Biochemist: This site on the divalent-cation tolerance protein CutA mixes charged helical surfaces with hydrophobic side chains and a stretch of loop. How does an antibody Fv cover the greasy parts while satisfying the polar groups beside them?

The target sequence is: MKLGSESKHAVKPATYAAILVTCPTRAEAEALAEKMVEHHLAGCVNVVPGIRSIYRWEGKVEKNDEVLLIVKSRMRMLGELTEFVKENHKYSVPEVIAFSIRGGNNAYLNWIGANTQIVVEEREITLPDHPPTPPPAE

The starting Fv is: VH: QVQLVQSGAEVKKPGASVKVSCKASGYTFTEYSMHWVRQAPGQGLEWMGEIKPKNGKTNYNEKFKSRVTMTRDTSTSTVYMELSSLRSEDTAVYYCARAYVGLLLALWGQGTTVTVSS VL: DIQMTQSPSSLSASVGDRVTITCRASQGIDYQLAWYQQKPGKAPKLLIYSGGSSVTGVPSRFSGSGSGTDFTFTISSLQPEDIATYYCQQYKKSPATFGQGTKLEIK

This is the structural model for those sequences.
């Protein structure tokens, strides 16, 4: 039983994150990715088809073809993203895991930040031009 | 224009039921969960529960679970909250609120005053 | 249920003052805390989410900070139109729960 610990090593949280989400099909992955961007939950989502998932399920090693989403957003949005995926995903326990982005092209990261601010009322808002698209999946 | 418009004020006697409506417009009704929050006079905010308009699934605060029913009509983009066996302590303003995601309540209706008196 | 303890319950300040309101959760909620402004006779309005992120269009004088259990809402320079009751709300776990509110008045 943990009693009244105030000792901690504070590490400044990363501002941005790459979040991995796995989907069963490309159609579902693209639909989910579009919703994340539309809802300002992500600045950009890479859709990576052709992944092979190997895992243990009910005592056996299973193998499935799946699609990977690489979601670029703010680290503090992870709770919202996790809940959004759970609300919009076929799986009952979807994969949602985050990696901290420790640095990179500041213009790109700032653009992610500008596109992950909640908009409550749908008003016409002038946004910056979009950055270059991610490399195509091949 | 995105908005939530609620039905008008109600005056009820103890033991009766009340059904409050919340009509959504300006957005895709099935994309967001709808929640109900009440506020008794001079009191804070109390979450009552939610409904997912896409499939009608509900999640109620245990405090109200035996007396509250939430439903929706996708053809009219309207949700309903019915509270039965009313007591004087149910006198409150009842708000519908659209979640942005999960329990984050971003867009609120104007409120419906329900007064329960003998 | 996660209890939210908000302090103070009321306060009075002058135009231009810095105002600070605190909110404590009975258990950890990561960053999943929102701040609402409610003016008399009106519905609550979401100002701050994720413990400190501003909704688009919210004036920059409104800010939030904190994570885990301890959160702070600040108005850097109070304006006459900021007269309202302010509520914190956790949105990590059902049922959603709110602080009891802070009624802010201008001297």
């Amino acid at each position: 039983m943990k009693l009244g610990s105030e000792s901690k090593h504070a590490v400044k949280p990363a501002t941005y994150a790459a979040i991995l989400v796995t989907c069963p099909t490309r159609a579902e992955a693209e639909a989910l990715a579009e919703k994340m961007v539309e809802h300002h939950l992500a600045g950009c989502v890479n859709v990576v088809p052709g992944i092979r998932s190997i895992y243990r399920w009910e005592g056996k090693v299973e193998k499935n073809d799946e699609v990977l989403l690489i979601v670029k957003s703010r680290m503090r949005m992870l709770g919202e993203l996790t809940e959004f995926v759970k609300e919009n995903h076929k799986y009952s326990v979807p994969e949602v895991i985050a990696f901290s982005i420790r640095g990179g092209n500041n213009a790109y990261l700032n653009w992610i930040g500008a596109n992950t601010q909640i908009v409550v009322e749908e008003r016409e808002i002038t946004l910056p031009d979009h950055p270059p698209t991610p490399p195509p999946a091949e | 224009q995105v908005q939530l418009v609620q039905s008008g004020a109600e005056v009820k006697k103890p033991g009766a039921s009340v059904k409050v409506s919340c009509k959504a417009s300006g957005y895709t009704f099935t994309e967001y969960s709808m929640h109900w929050v009440r506020q008794a006079p001079g009191q804070g905010l109390e979450w009552m529960g939610e409904i997912k308009p896409k499939n009608g699934k509900t999640n109620y605060n245990e405090k109200f679970k035996s007396r509250v029913t939430m439903t929706r009509d996708t053809s009219t983009s309207t949700v309903y909250m019915e509270l039965s066996s009313l007591r004087s302590e149910d006198t409150a303003v009842y708000y519908c609120a659209r979640a942005y995601v999960g329990l984050l309540l971003a867009l609120w209706g104007q409120g419906t005053t329900v007064t329960v008196s003998s | 249920d996660i209890q939210m303890t908000q302090s103070p319950s009321s306060l009075s300040a002058s135009v231009g003052d810095r105002v600070t309101i605190t909110c404590r959760a009975s258990q950890g909620i990561d960053y999943q805390l929102a701040w609402y402004q409610q003016k008399p006779g009106k519905a609550p309005k979401l100002l701050i989410y994720s413990g400190g992120s501003s909704v688009t269009g919210v004036p920059s004088r409104f800010s939030g900070s904190g994570s885990g259990t301890d959160f702070t809402f600040t108005i850097s320079s109070l304006q006459p139109e900021d007269i309202a009751t302010y509520y914190c709300q956790q949105y990590k776990k059902s049922p959603a729960t709110f602080g009891q509110g802070t009624k802010l008045e201008i001297k």

Structural biologist: Every structure and binding effect we discuss is computed, not measured. H: and L: mark the antibody's heavy and light chains, target residues have no prefix, and numbering is sequential along each chain. Each mutant is made from the best design so far, the template.

Biochemist: What is the expected outcome of leucine in place of L:Ser50?

Structural biologist: Probably much weaker binding. This CDR-L2 serine hydrogen-bonds to Glu80 and lies against Arg76, which its backbone also bonds to. The mutant yields no reliable pose, so I can only infer that a bulkier side chain without a hydroxyl suits this polar spot poorly.

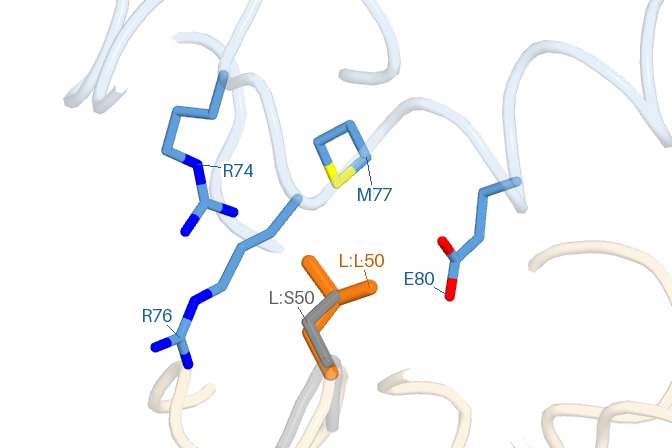
Leucine (orange) in place of L:Ser50 (gray), with target residues Arg74, Arg76, Met77 and Glu80 in blue. These views use one predicted model apiece and draw its polar contacts as dashes; the text goes by what most predictions agree on, which may be fewer bonds.

Biochemist: If the template acquires tryptophan in place of L:Tyr49, which way does binding move?

Structural biologist: Downward, most likely. This framework tyrosine packs against Met77 and Ile118 and hydrogen-bonds to the Ile118 backbone. Tryptophan keeps the packing and reaches Gln117, but loses that bond. Although neighbours gain other contacts, the bonds from L:Ser50 to Glu80 and L:Ser54 to Gln117 also disappear, suggesting that the larger ring unsettles its surroundings.

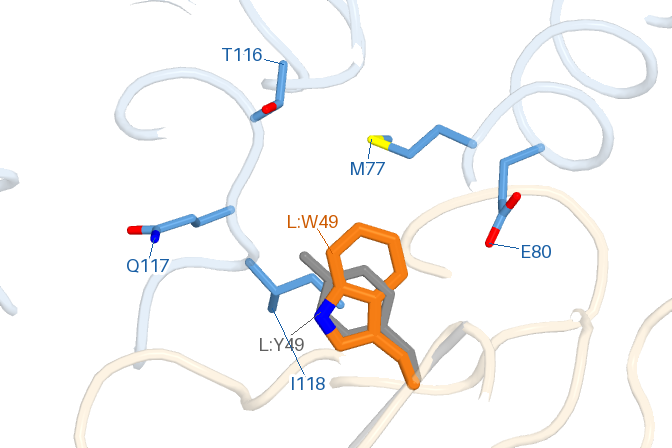
Tryptophan in place of L:Tyr49, with target Met77, Glu80, Gln117 and Ile118.

Biochemist: Is proline in place of H:Leu104 worth pursuing?

Structural biologist: Yes, it is predicted to bind better, and it becomes the template. The CDR-H3 leucine only grazes Ile118, whereas proline rests against it. The pose shifts: H:Lys52 gains a salt bridge to Glu87, H:Val101 moves from Glu80 to Glu87, and H:Tyr100 meets Phe84 while giving up Ile118 and its bond to the His39 backbone. Proline's rigid ring may favor a better-fitting loop shape.

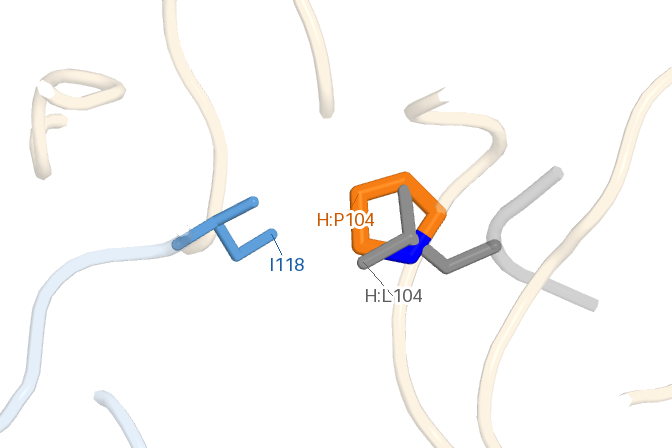
Proline in place of H:Leu104, with target Ile118.

Biochemist: Would histidine in place of L:Tyr91 disrupt binding?

Structural biologist: Yes, predicted binding weakens. In CDR-L3, tyrosine both leans on Glu80 and hydrogen-bonds to it. Histidine keeps only the packing, perhaps because it is too short to reach the carboxylate as the hydroxyl does.

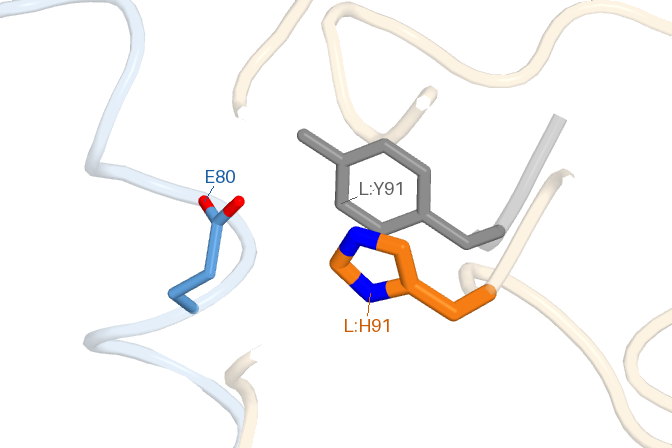
Histidine in place of L:Tyr91, with target Glu80.

Biochemist: What should we expect from leucine in place of H:Gly102?

Structural biologist: Probably a large loss of binding. This CDR-H3 glycine just brushes Glu80 and Glu83. Leucine settles against Glu83, but H:Leu103 loses Ile118, and H:Glu31 comes near the like-charged Glu38. A greasy side chain beside acids seems poor compensation for disturbing the loop.

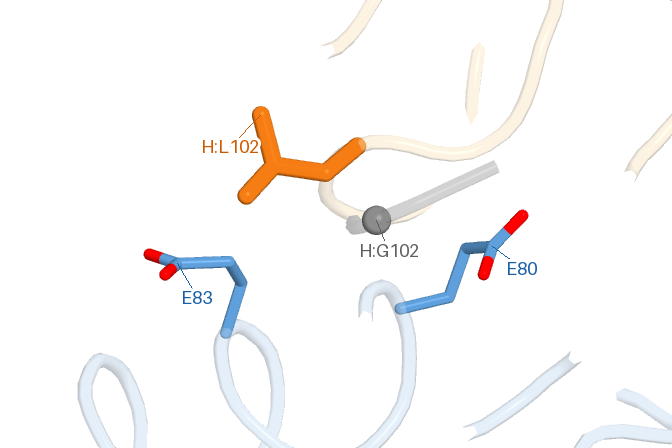
Leucine in place of H:Gly102, with target Glu80 and Glu83.

Biochemist: Suppose the template takes valine in place of L:Tyr91. Where does binding go?

Structural biologist: Sharply downward, most likely. Valine makes no lasting contact with the target, so both the bond and the packing at Glu80 are gone. Histidine keeps the packing and suffers less, which suggests that each contributes.

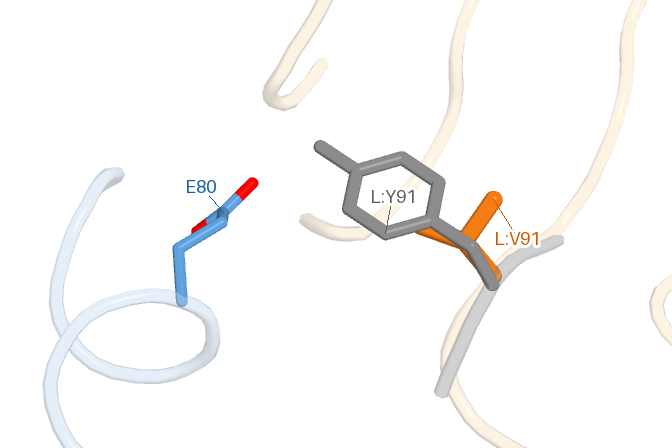
Valine in place of L:Tyr91, with target Glu80.

Biochemist: Is the mutant with threonine in place of L:Ser53 worth pursuing?

Structural biologist: Yes, modelled binding improves, and this change joins the proline in the template. The CDR-L2 serine only skims Arg74 and Arg76, while threonine packs against Arg74. Its extra methyl group plausibly fills a gap, outweighing the loss of a bond from L:Tyr49 to the Thr116 backbone.

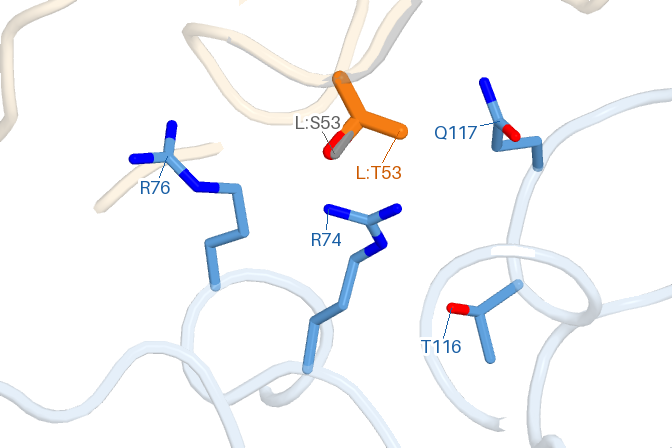
Threonine in place of L:Ser53, with the old binder laid onto the new pose beside target Arg74, Arg76, Thr116 and Gln117.

Biochemist: Would histidine in place of H:Tyr100 disrupt binding?

Structural biologist: Yes, it is expected to bind worse. This CDR-H3 tyrosine lies across His39, Leu41 and Phe84. Histidine adds a hydrogen bond to His39, and L:Tyr49 regains Thr116, but the Leu41 contact is lost. Hydrophobic coverage appears to matter more here than added bonds.

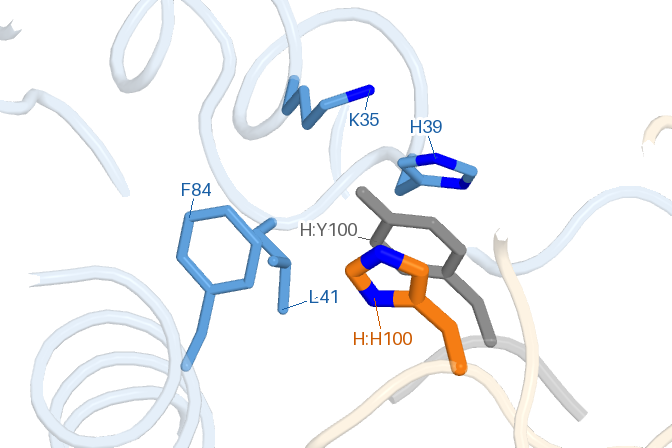
Histidine in place of H:Tyr100, with target Lys35, His39, Leu41 and Phe84.

Biochemist: What is the likely outcome of arginine in place of L:Tyr49?

Structural biologist: Probably greatly diminished binding. Arginine touches Met77 and Ile118, but bonds to the backbone of Thr116 instead of Ile118. At Gln117, L:Ser54 loses its bond and L:Thr56 trades packing for a hydrogen bond. As with tryptophan, losing the Ile118 bond may be costly, and a charge beside hydrophobic residues could add to the penalty.

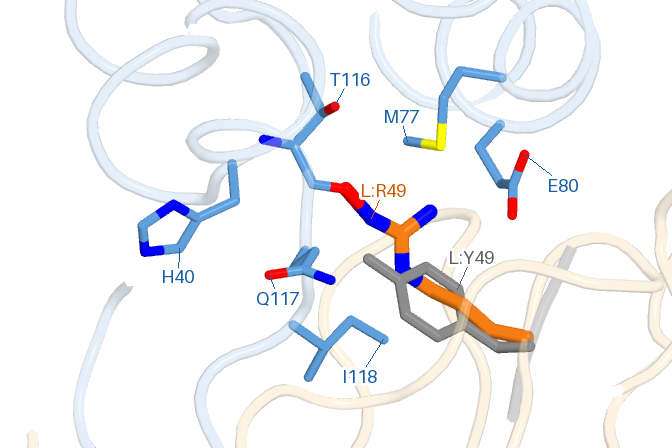
Arginine in place of L:Tyr49, with target Met77, Thr116, Gln117 and Ile118.

Biochemist: With glycine in place of H:Lys52, which way would binding move?

Structural biologist: Probably nowhere, so the template stays. The CDR-H2 salt bridge to Glu87 vanishes, and glycine offers no stable contact instead. The bridge may be worth little because water solvates the separated charges about as well.

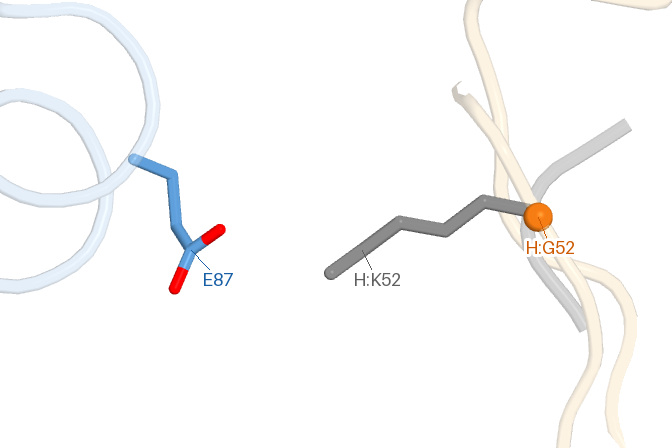
Glycine in place of H:Lys52, with target Glu87.

Biochemist: Is serine in place of L:Thr56 worth taking up?

Structural biologist: Not for binding, which is predicted to stay about level. This CDR-L2 threonine contacts Gln117 and Val119 and bonds to the Ile118 backbone through both its own backbone and its hydroxyl. Serine retains only Val119 and the backbone pairing, while L:Tyr49 regains Thr116. That seems to suffice.

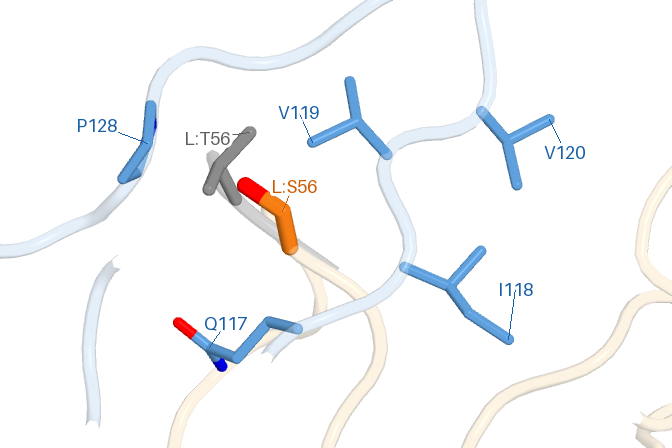
Serine in place of L:Thr56, with target Gln117, Ile118, Val119 and Val120.

Biochemist: Would leucine in place of L:Thr56 disrupt binding?

Structural biologist: No, computed binding looks undisturbed, and the template keeps threonine. Leucine lacks the hydroxyl bond but preserves the backbone pairing and touches Gln117, Val119 and now Ile125. L:Tyr49 again picks up Thr116. Both mutants suggest that the main chain matters more here than the side chain.

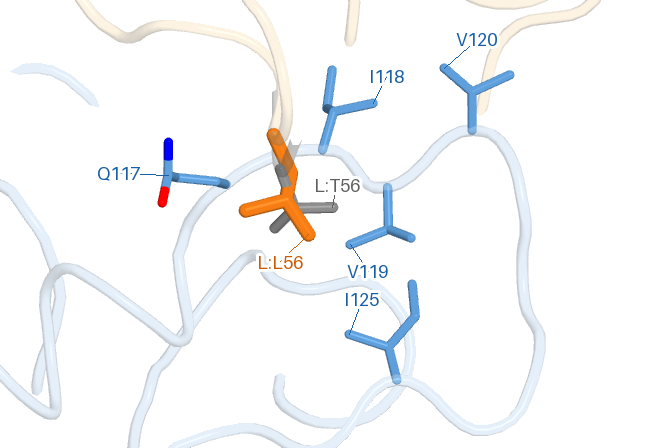
Leucine in place of L:Thr56, with target Gln117, Ile118, Val119 and Ile125.

Biochemist: What is expected of glutamine in place of H:Tyr100?

Structural biologist: Probably diminished binding. Like histidine, glutamine bonds to His39 and keeps touching it and Phe84, but misses Leu41. New contacts from H:Tyr32 to His39 and H:Lys52 to Glu87 apparently cannot compensate.

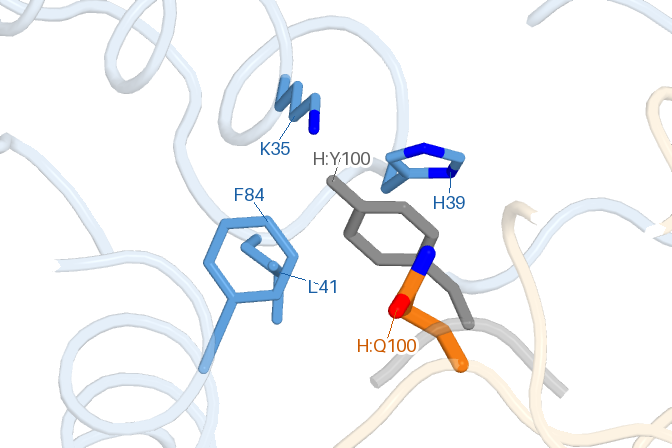
Glutamine in place of H:Tyr100, with target Lys35, His39, Leu41 and Phe84.

Biochemist: If the template acquires phenylalanine in place of H:Tyr100, where does binding move?

Structural biologist: Most likely it stays flat, and tyrosine remains. Phenylalanine covers the same His39, Leu41 and Phe84. The hydroxyl therefore looks dispensable, with the benzene ring supplying what the more polar replacements lack.

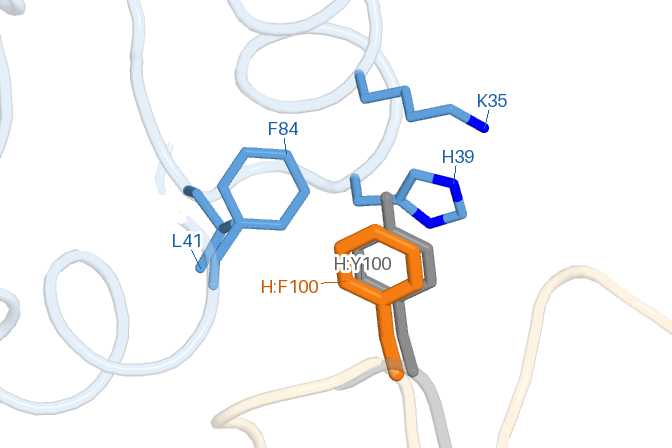
Phenylalanine in place of H:Tyr100, with target Lys35, His39, Leu41 and Phe84.

Biochemist: Which design comes out best overall?

Structural biologist: The one with proline in place of H:Leu104 and threonine in place of L:Ser53. It is predicted to bind better than the starting Fv, with a confidently modelled interface.

Its sequence is: VH: QVQLVQSGAEVKKPGASVKVSCKASGYTFTEYSMHWVRQAPGQGLEWMGEIKPKNGKTNYNEKFKSRVTMTRDTSTSTVYMELSSLRSEDTAVYYCARAYVGLPLALWGQGTTVTVSS VL: DIQMTQSPSSLSASVGDRVTITCRASQGIDYQLAWYQQKPGKAPKLLIYSGGTSVTGVPSRFSGSGSGTDFTFTISSLQPEDIATYYCQQYKKSPATFGQGTKLEIK

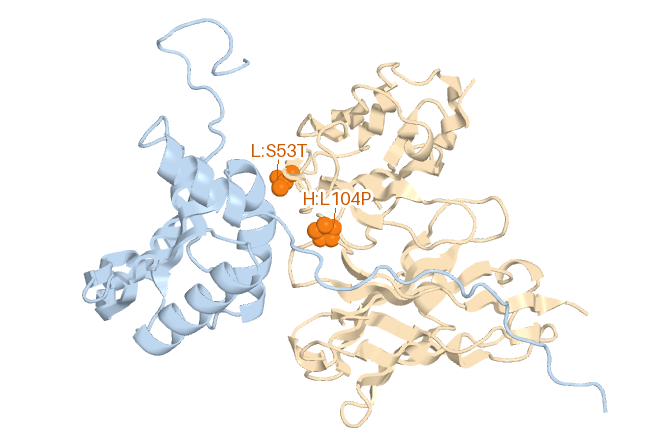
The whole final complex, with the target pale blue, the binder pale orange, and the H:Pro104 and L:Thr53 side chains as orange spheres.

Biochemist: So what does this target want from a binder?

Structural biologist: The predictions favor snug packing from proline at H:104 against Ile118, threonine at L:53 against Arg74, and tyrosine or phenylalanine at H:100 across His39, Leu41 and Phe84. They also favor well-placed hydroxyls, with L:Ser50 and L:Tyr91 meeting Glu80, and L:Tyr49 meeting the Ile118 backbone. Position L:56 accepts serine or leucine with its backbone pairing intact, and the H:Lys52 salt bridge looks optional.

They argue against leucine's bulk at L:50 or H:102, tryptophan or arginine at L:49, shorter side chains at L:91, and smaller polar ones at H:100.